Researcher: The target is a pyridoxamine 5'-phosphate oxidase N-terminal domain-containing protein from Eubacteriales.

Target sequence: MNLMSKELNFIKENPMGFLATTDESGKPRVRGWGIMIDEENRIVFGTSNKKKVFRQLKANPHAEWIAMAKDYSTLRVSGDVVFEEDMQTKLNIIEKTPVIKKLYTGREDELEIFYLENIEYDWFEMKMEFQKK

Starting minibinder: GPLRFANLAELDAYLDELAERLAAAIKERFPDSDAEPAGFQKLIMQFIVFQRMLRDIAERHGNGAFVVTDEQLEEFRRRAL

In silico complex, binder last:
């Protein structure tokens, strides 16, 4: 069966998490980051090439994203960072994502899109019952 | 109040206007692009999730007319936190 379906479902339900990177000094850096899933079910990240995180990922192309669901289950997604190099592909992504388009109109060359390769998933499943109304 | 759309063109126009207002608010509040505070990413992500929800509802109605009820909007807010 398709292991990506379980992970993709979790990501679709919990798209806001945190992305860890390594800076040029080898120190860990982390910040909040929302994951997108494209029409081909590929995990897609976007950033500005003006951000420190872009330089970190170019220098050390390894990242790990984590999110926690309301039941305290977590999914970690790690992999090797690969930047999209084709401008037309980036422009197509912009057109499909209106808020990104509005933010980057006139600045399209500042938008960087990246994917993860050699993806590893790591689950922690908390089997606890929470009472919610 | 509830959102009403006669067709996909109305939905697309609504999303485009919403995206423009959100992008303007983000640019005003976070003018220094060297930082990416969690609030910035959260706002963008909330829009993307909301757009997806609206398009999913539209598809369930054959991309014709549909209504997003106040109850559906409240449910989105609870899940998006």
């Amino acid at each position: 069966m398709n292991l990506m379906s379980k992970e993709l479902n979790f990501i679709k339900e919990n798209p806001m998490g945190f992305l860890a990177t390594t800076d040029e000094s080898g120190k860990p850096r982390v910040r909040g980051w929302g994951i997108m899933i494209d029409e081909e079910n590929r995990i897609v990240f976007g950033t500005s090439n003006k951000k420190k995180v872009f330089r970190q990922l170019k220098a050390n192309p390894h990242a790990e994203w984590i999110a926690m669901a309301k039941d305290y289950s977590t999914l970690r997604v790690s992999g090797d960072v690969v930047f999209e190099e084709d401008m037309q592909t980036k422009l197509n992504i912009i057109e499909k994502t209106p808020v990104i388009k509005k933010l980057y109109t006139g600045r399209e060359d500042e938008l960087e899109i990246f994917y993860l390769e050699n993806i590893e998933y790591d689950w922690f499943e908390m089997k606890m019952e929470f009472q919610k109304k | 109040g509830p959102l009403r759309f006669a067709n996909l063109a109305e939905l697309d126009a609504y999303l485009d206007e919403l995206a423009e207002r959100l992008a303007a608010a983000i640019k005003e509040r976070f003018p220094d692009s060297d930082a990416e505070p969690a609030g910035f990413q959260k706002l963008i992500m909330q829009f993307i999730v909301f757009q997806r929800m609206l398009r999913d509802i539209a598809e369930r109605h054959g991309n014709g007319a549909f209504v997003v009820t106040d109850e559906q909007l409240e449910e989105f807010r609870r899940r998006a936190l």

Modeller: Every structure and outcome here comes from computational prediction, not laboratory measurement.

Researcher: What does Ala23→Asp/Glu36→Ser do to the binder?

Modeller: Predicted binding is weaker. Ala23, in helix 1, rests against target Lys102 and Leu103, and loop residue Glu36 against target Lys51. The mutant cannot be placed reliably. A carboxylate beside leucine may be unfavorable, but either edit could be responsible.

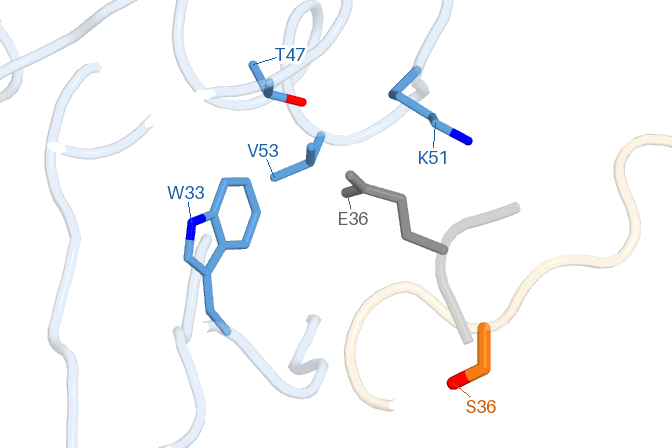
Glu36→Ser overlaid on the earlier pose near target Trp33, Lys51 and Val53, with the old side chain gray, the new orange and target residues blue. Each close-up shows one of several predicted models, with close polar atoms joined by dashes; the text goes by what most predictions agree on, which may be fewer bonds.

Researcher: And Asp34→Trp, in that loop?

Modeller: It weakens predicted binding. Asp34 lies against target Lys52, but with no dependable pose for tryptophan, the contacts leave the cause open.

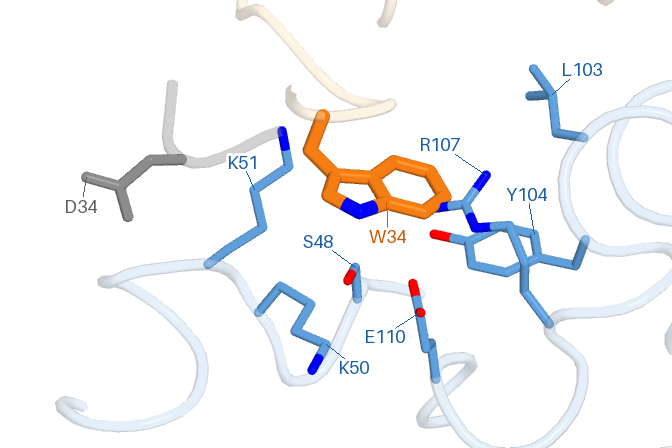
Asp34→Trp on the earlier pose, near target Lys50, Lys51 and Tyr104.

Researcher: What about Lys27→Met/Met45→Asn?

Modeller: Binding is predicted to be weaker. Lys27, in helix 1, touches target Leu103 and hydrogen-bonds to the target's Lys102 backbone, which methionine's side chain cannot do. Met45, in helix 2, covers target Pro15, Gly34 and Ile35, a patch probably ill suited to short, polar asparagine. The new arrangement is uncertain.

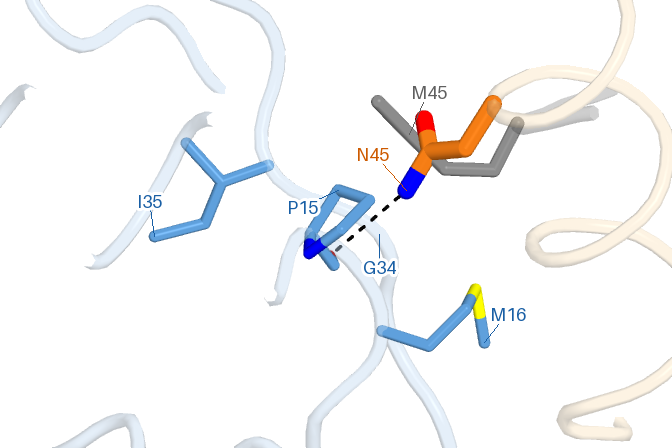
Met45→Asn beside target Pro15, Gly34 and Ile35.

Researcher: How does Met45→Tyr/Arg79→Gln fare?

Modeller: It has weaker predicted binding and no clear placement. A rigid ring may fit the target's Pro15 patch less well than flexible methionine. Arg79, in helix 3, only grazes target Lys70, though its replacement could also matter.

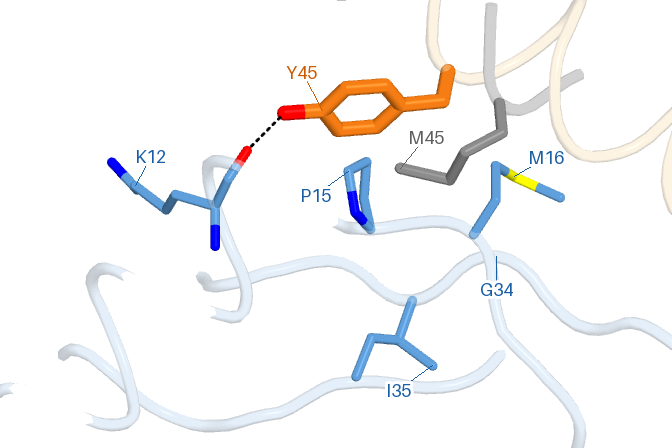
Met45→Tyr beside target Pro15, Gly34 and Ile35.

Researcher: Gln41→Leu alone, in helix 2?

Modeller: Predicted binding weakens. Gln41 fits against target Met16, Gly32 and Trp33 and hydrogen-bonds to the target's Gly34 backbone. Leucine's position is unresolved, but it has no amide to make that bond, a likely cost.

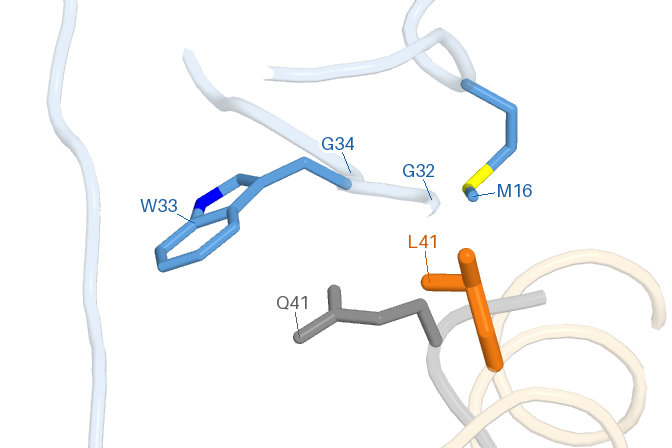
Gln41→Leu among target Met16, Gly32, Trp33 and Gly34.

Researcher: And Lys42→Glu/Ile48→Leu, along the same helix?

Modeller: Modelled binding is weaker, so the starting design remains the current lead. Lys42 brushes target Met16, while Ile48 sits against target Met36 and Thr97. Without a trustworthy pose, reversed charge and altered branching are both possible causes.

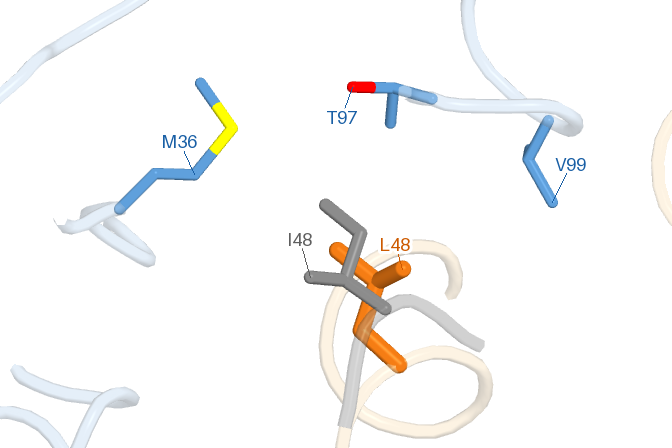
Ile48→Leu near target Met36, Thr97 and Val99.

Researcher: What comes of Ile57→Thr/Ala80→Tyr, in helices 2 and 3?

Modeller: Predicted binding is stronger, and both edits enter the current lead. Ala80 has no lasting target contact, whereas Tyr80 reaches target Pro15. Binder contacts from Asp34 to target Lys52 and from Gln51 to target Pro98 disappear. Aromatic rings pack well on proline, which may explain the gain, but Thr57 could contribute even though neither residue at 57 steadily touches the target.

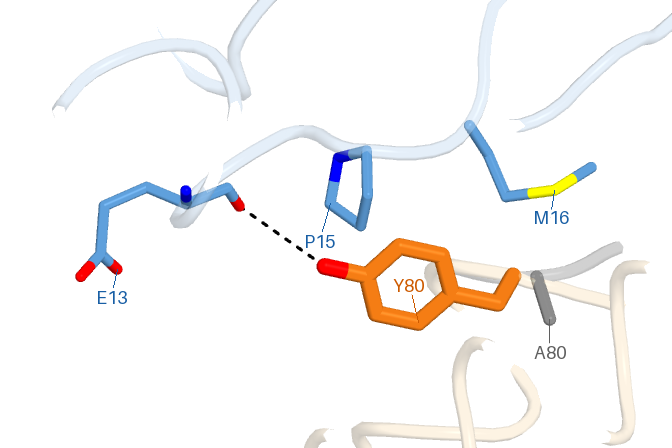
Ala80→Tyr near target Glu13, Pro15 and Met16, with the old binder overlaid on the new pose.

Researcher: How does Asp34→Asn/Arg79→Tyr compare with that?

Modeller: Its predicted binding is much weaker, with no reliable pose. In the current lead, Asp34 skims target Lys50, and Arg79 hydrogen-bonds to target Asn14 and the target's Glu13 backbone. Losing arginine's bonds is plausibly costly, though the edits are not separated.

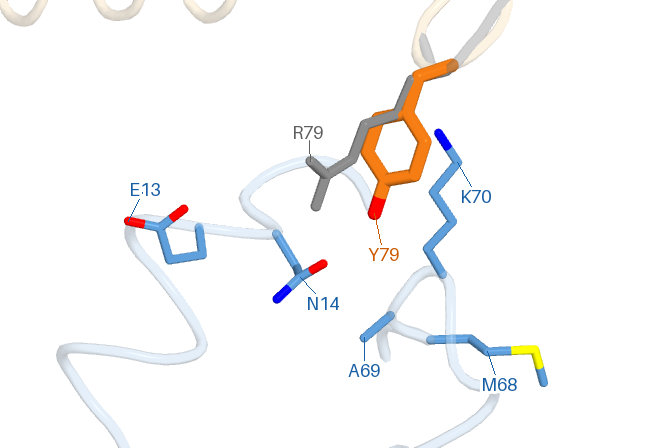
Arg79→Tyr on the earlier pose, near target Glu13, Asn14 and Lys70.

Researcher: Phe47→Asn, in helix 2?

Modeller: Predicted binding becomes far weaker. Phe47 covers target Pro98 and Val99. The mutant's placement is unclear, but a small amide probably cannot replace that nonpolar packing.

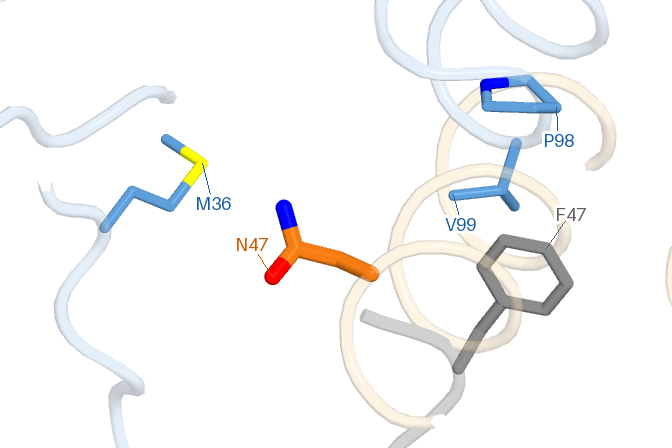
Phe47→Asn on the earlier pose, beside target Met36, Pro98 and Val99.

Researcher: What about Ala23→Met/Glu36→Asp?

Modeller: Much weaker binding is predicted, and no pose is convincing. Methionine may crowd target Lys102 and Leu103 where alanine fits. However, both mutants at 23 also shorten Glu36, here in light contact with target Lys51, so a need for alanine is unproven.

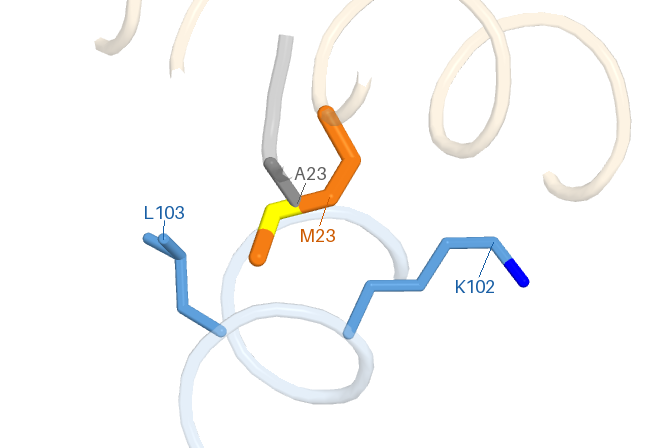
Ala23→Met against target Lys102 and Leu103.

Researcher: And Phe47→Tyr?

Modeller: Modelled binding is far weaker, with the geometry unresolved. Tyrosine keeps the ring and adds only a hydroxyl. Together with the asparagine result, this suggests that the site at target Pro98 and Val99 prefers a wholly nonpolar partner.

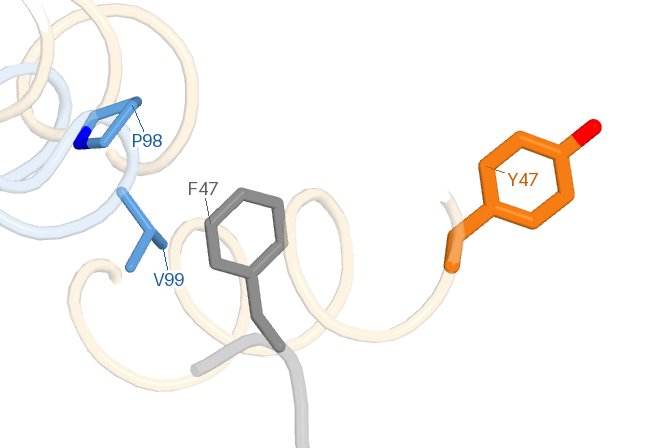
Phe47→Tyr on the earlier pose, beside target Pro98 and Val99.

Researcher: Glu20→Arg/Ile26→Lys, both in helix 1?

Modeller: The pair makes predicted binding much weaker. Glu20 forms a salt bridge with target Lys102, and Ile26 meets target Leu103. No new contacts can be trusted, but arginine could repel that lysine, while Lys26 would bring charge to a hydrophobic contact.

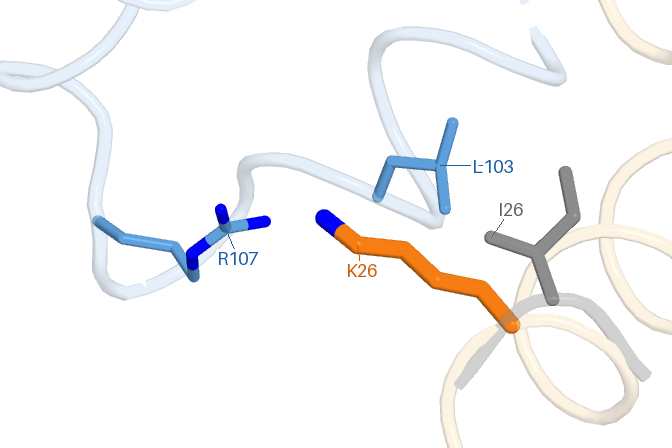
Ile26→Lys on the earlier pose, near target Leu103 and Arg107.

Researcher: What does Tyr80→Met do?

Modeller: It gives weaker predicted binding and an uncertain pose. Since Thr57 stays, the tyrosine itself appears to matter, perhaps because its flat ring covers target Pro15 better than a flexible chain.

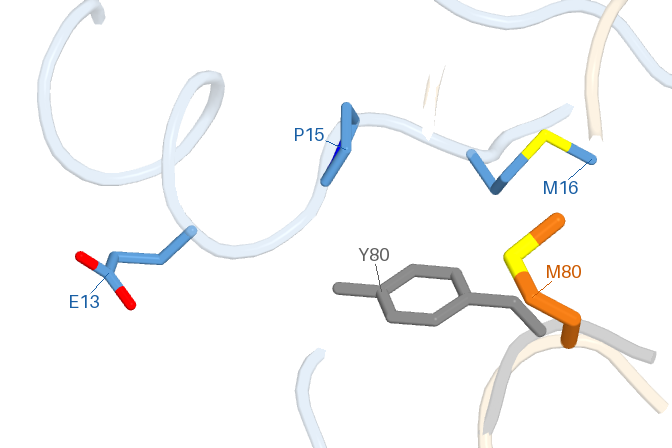
Tyr80→Met on the earlier pose, near target Glu13, Pro15 and Met16.

Researcher: Phe40→Glu, in helix 2?

Modeller: Predicted binding is far stronger, and Glu40 joins the current lead. Phenylalanine hardly reaches target Lys51, whereas glutamate forms a salt bridge with it, so charge pairing probably drives the gain. Elsewhere on the binder, Glu36 meets target Arg31, Gln51 regains target Pro98, and Arg79 forms a salt bridge with target Glu13.

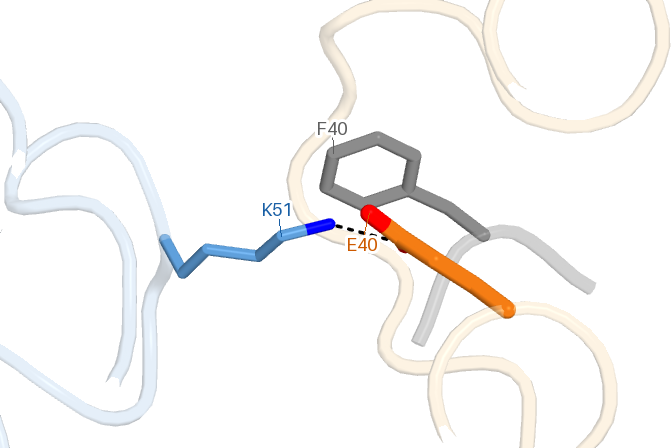
Phe40→Glu beside target Lys51.

Researcher: And Val49→Ser, further along that helix?

Modeller: It strengthens predicted binding and is kept. Both side chains only brush target Pro15, so local contacts explain little. Binder Gln51 loses its packing against target Pro98, but binder Arg52 no longer holds its charge close to target Lys12, possibly easing repulsion.

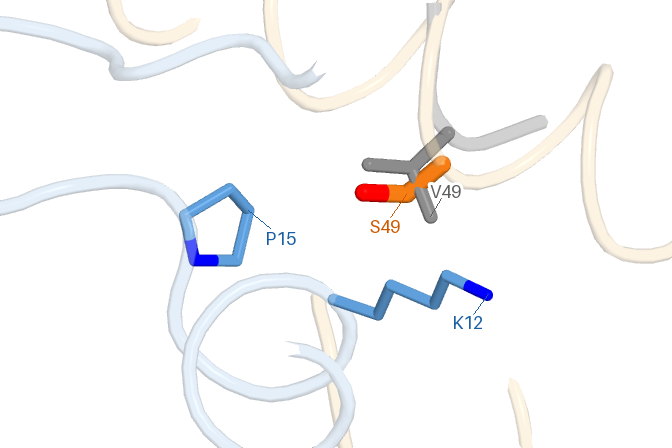
Val49→Ser near target Lys12 and Pro15.

Researcher: How about Ile44→Leu/Tyr80→Lys?

Modeller: Binding is predicted to be much weaker. In helix 2, Ile44 contacts target Ile100 and Leu103; leucine trades the former for target Val99. Tyr80 lies against target Glu13 and hydrogen-bonds to the target's Lys12 backbone, whereas lysine merely grazes target Met68 and Lys70. Binder Met45 loses target Met36 and binder Phe47 loses target Pro98. These losses seem to outweigh gains such as a salt bridge from binder Asp32 to target Lys50, but neither edit can be singled out.

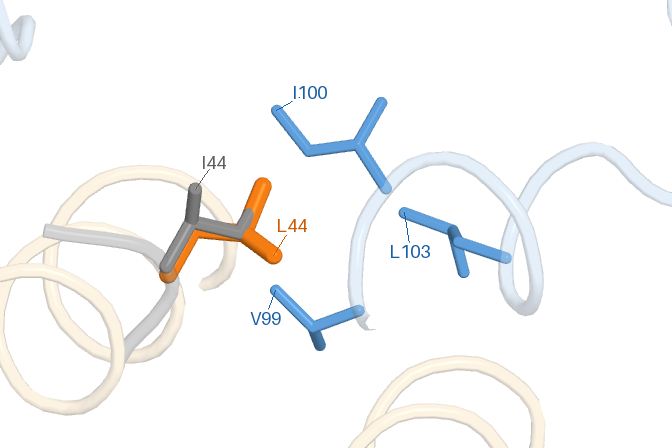
Ile44→Leu among target Val99, Ile100 and Leu103.

Researcher: Glu20→Asp?

Modeller: Predicted binding is essentially unchanged, and the current lead keeps Glu20. Aspartate preserves both the packing and the salt bridge with target Lys102, suggesting that charge matters more than length here.

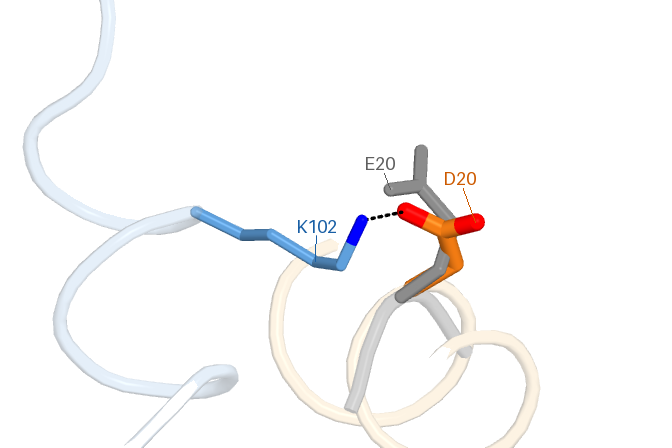
Glu20→Asp beside target Lys102.

Researcher: What about Ile26→Tyr?

Modeller: Modelled binding is weaker. Isoleucine sits against target Leu103, which tyrosine scarcely touches. Binder Leu43 gains target Val99 and Leu103, but binder Leu22, Ala35 and Glu36 lose contacts with target Val99, Lys51 and Arg31, respectively. The larger ring may shift how the binder sits.

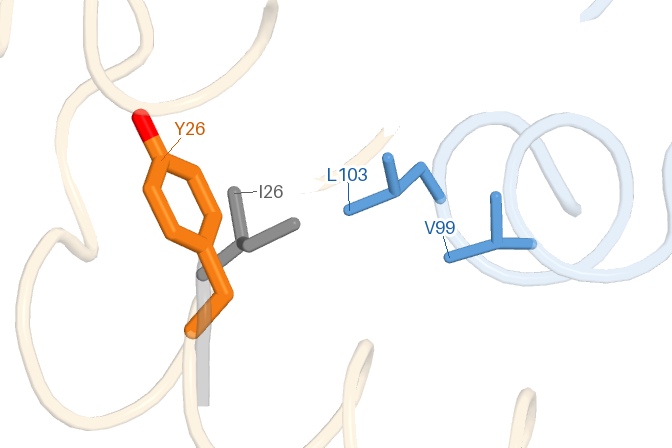
Ile26→Tyr near target Val99 and Leu103.

Researcher: And Ser33→Pro/Asp34→Tyr, in the loop?

Modeller: Stronger binding is predicted, and both edits are kept. Pro33 retains serine's contact with target Lys50 and its backbone hydrogen bond to target Lys51. Tyr34 lies against target Lys50, which aspartate only skims. Binder Glu36 adds packing against target Lys51 and a hydrogen bond to the target's Lys52 backbone. Proline may stiffen the loop while the ring covers lysine's hydrocarbon stem, but their shares are unknown.

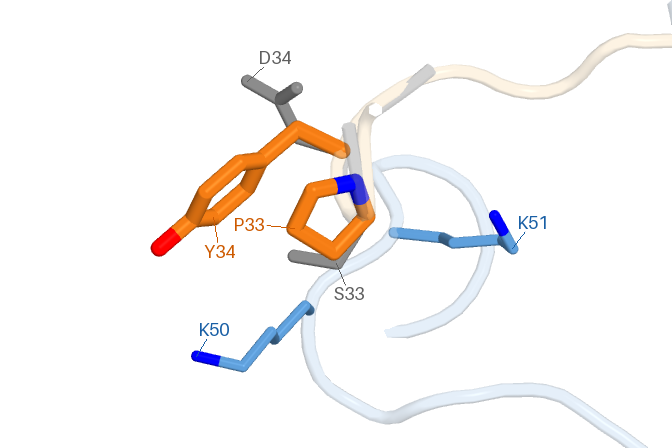
Ser33→Pro/Asp34→Tyr beside target Lys50 and Lys51.

Researcher: Which design ranks highest overall?

Modeller: The one carrying Ser33→Pro/Asp34→Tyr/Phe40→Glu/Val49→Ser/Ile57→Thr/Ala80→Tyr. Its predicted binding is far stronger than the starting design's, and its interface is modelled with confidence.

Its sequence: GPLRFANLAELDAYLDELAERLAAAIKERFPDPYAEPAGEQKLIMQFISFQRMLRDTAERHGNGAFVVTDEQLEEFRRRYL

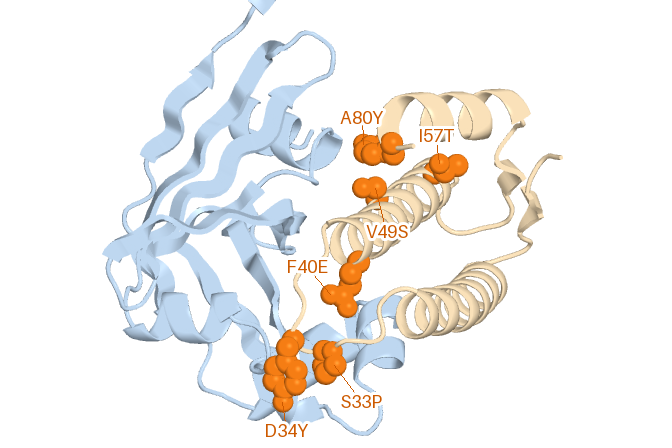
The final complex, with the target pale blue, the binder pale orange and side chains that differ from the start as orange spheres.

Researcher: What does this target want from a binder?

Modeller: The predictions favor nonpolar packing on the target helix spanning Thr97 to Leu103, supplied by binder Ala19, Leu22, Ala23, Ile26, Ile44, Phe47 and Ile48. Beside it, the target strand around Gly34 takes a hydrogen bond from the amide of binder Gln41 and packing from binder Met45.

Around that core, they favor complementary charges: binder Glu40 for target Lys51, Glu36 for target Arg31, acids at 16 and 20 for target Lys102, and Arg79 for target Glu13. At the edges, they favor binder Tyr80 by target Pro15, Pro33 with Tyr34 by target Lys50, and serine over valine at 49.

Single edits argue against polar groups at binder position 47, leucine at 41, tyrosine at 26, methionine at 80 and tryptophan at 34. Enlarging Ala23, replacing Met45 or Arg79, and adding positive charge at 20 or 26 also look unfavorable, though that evidence comes only from paired edits.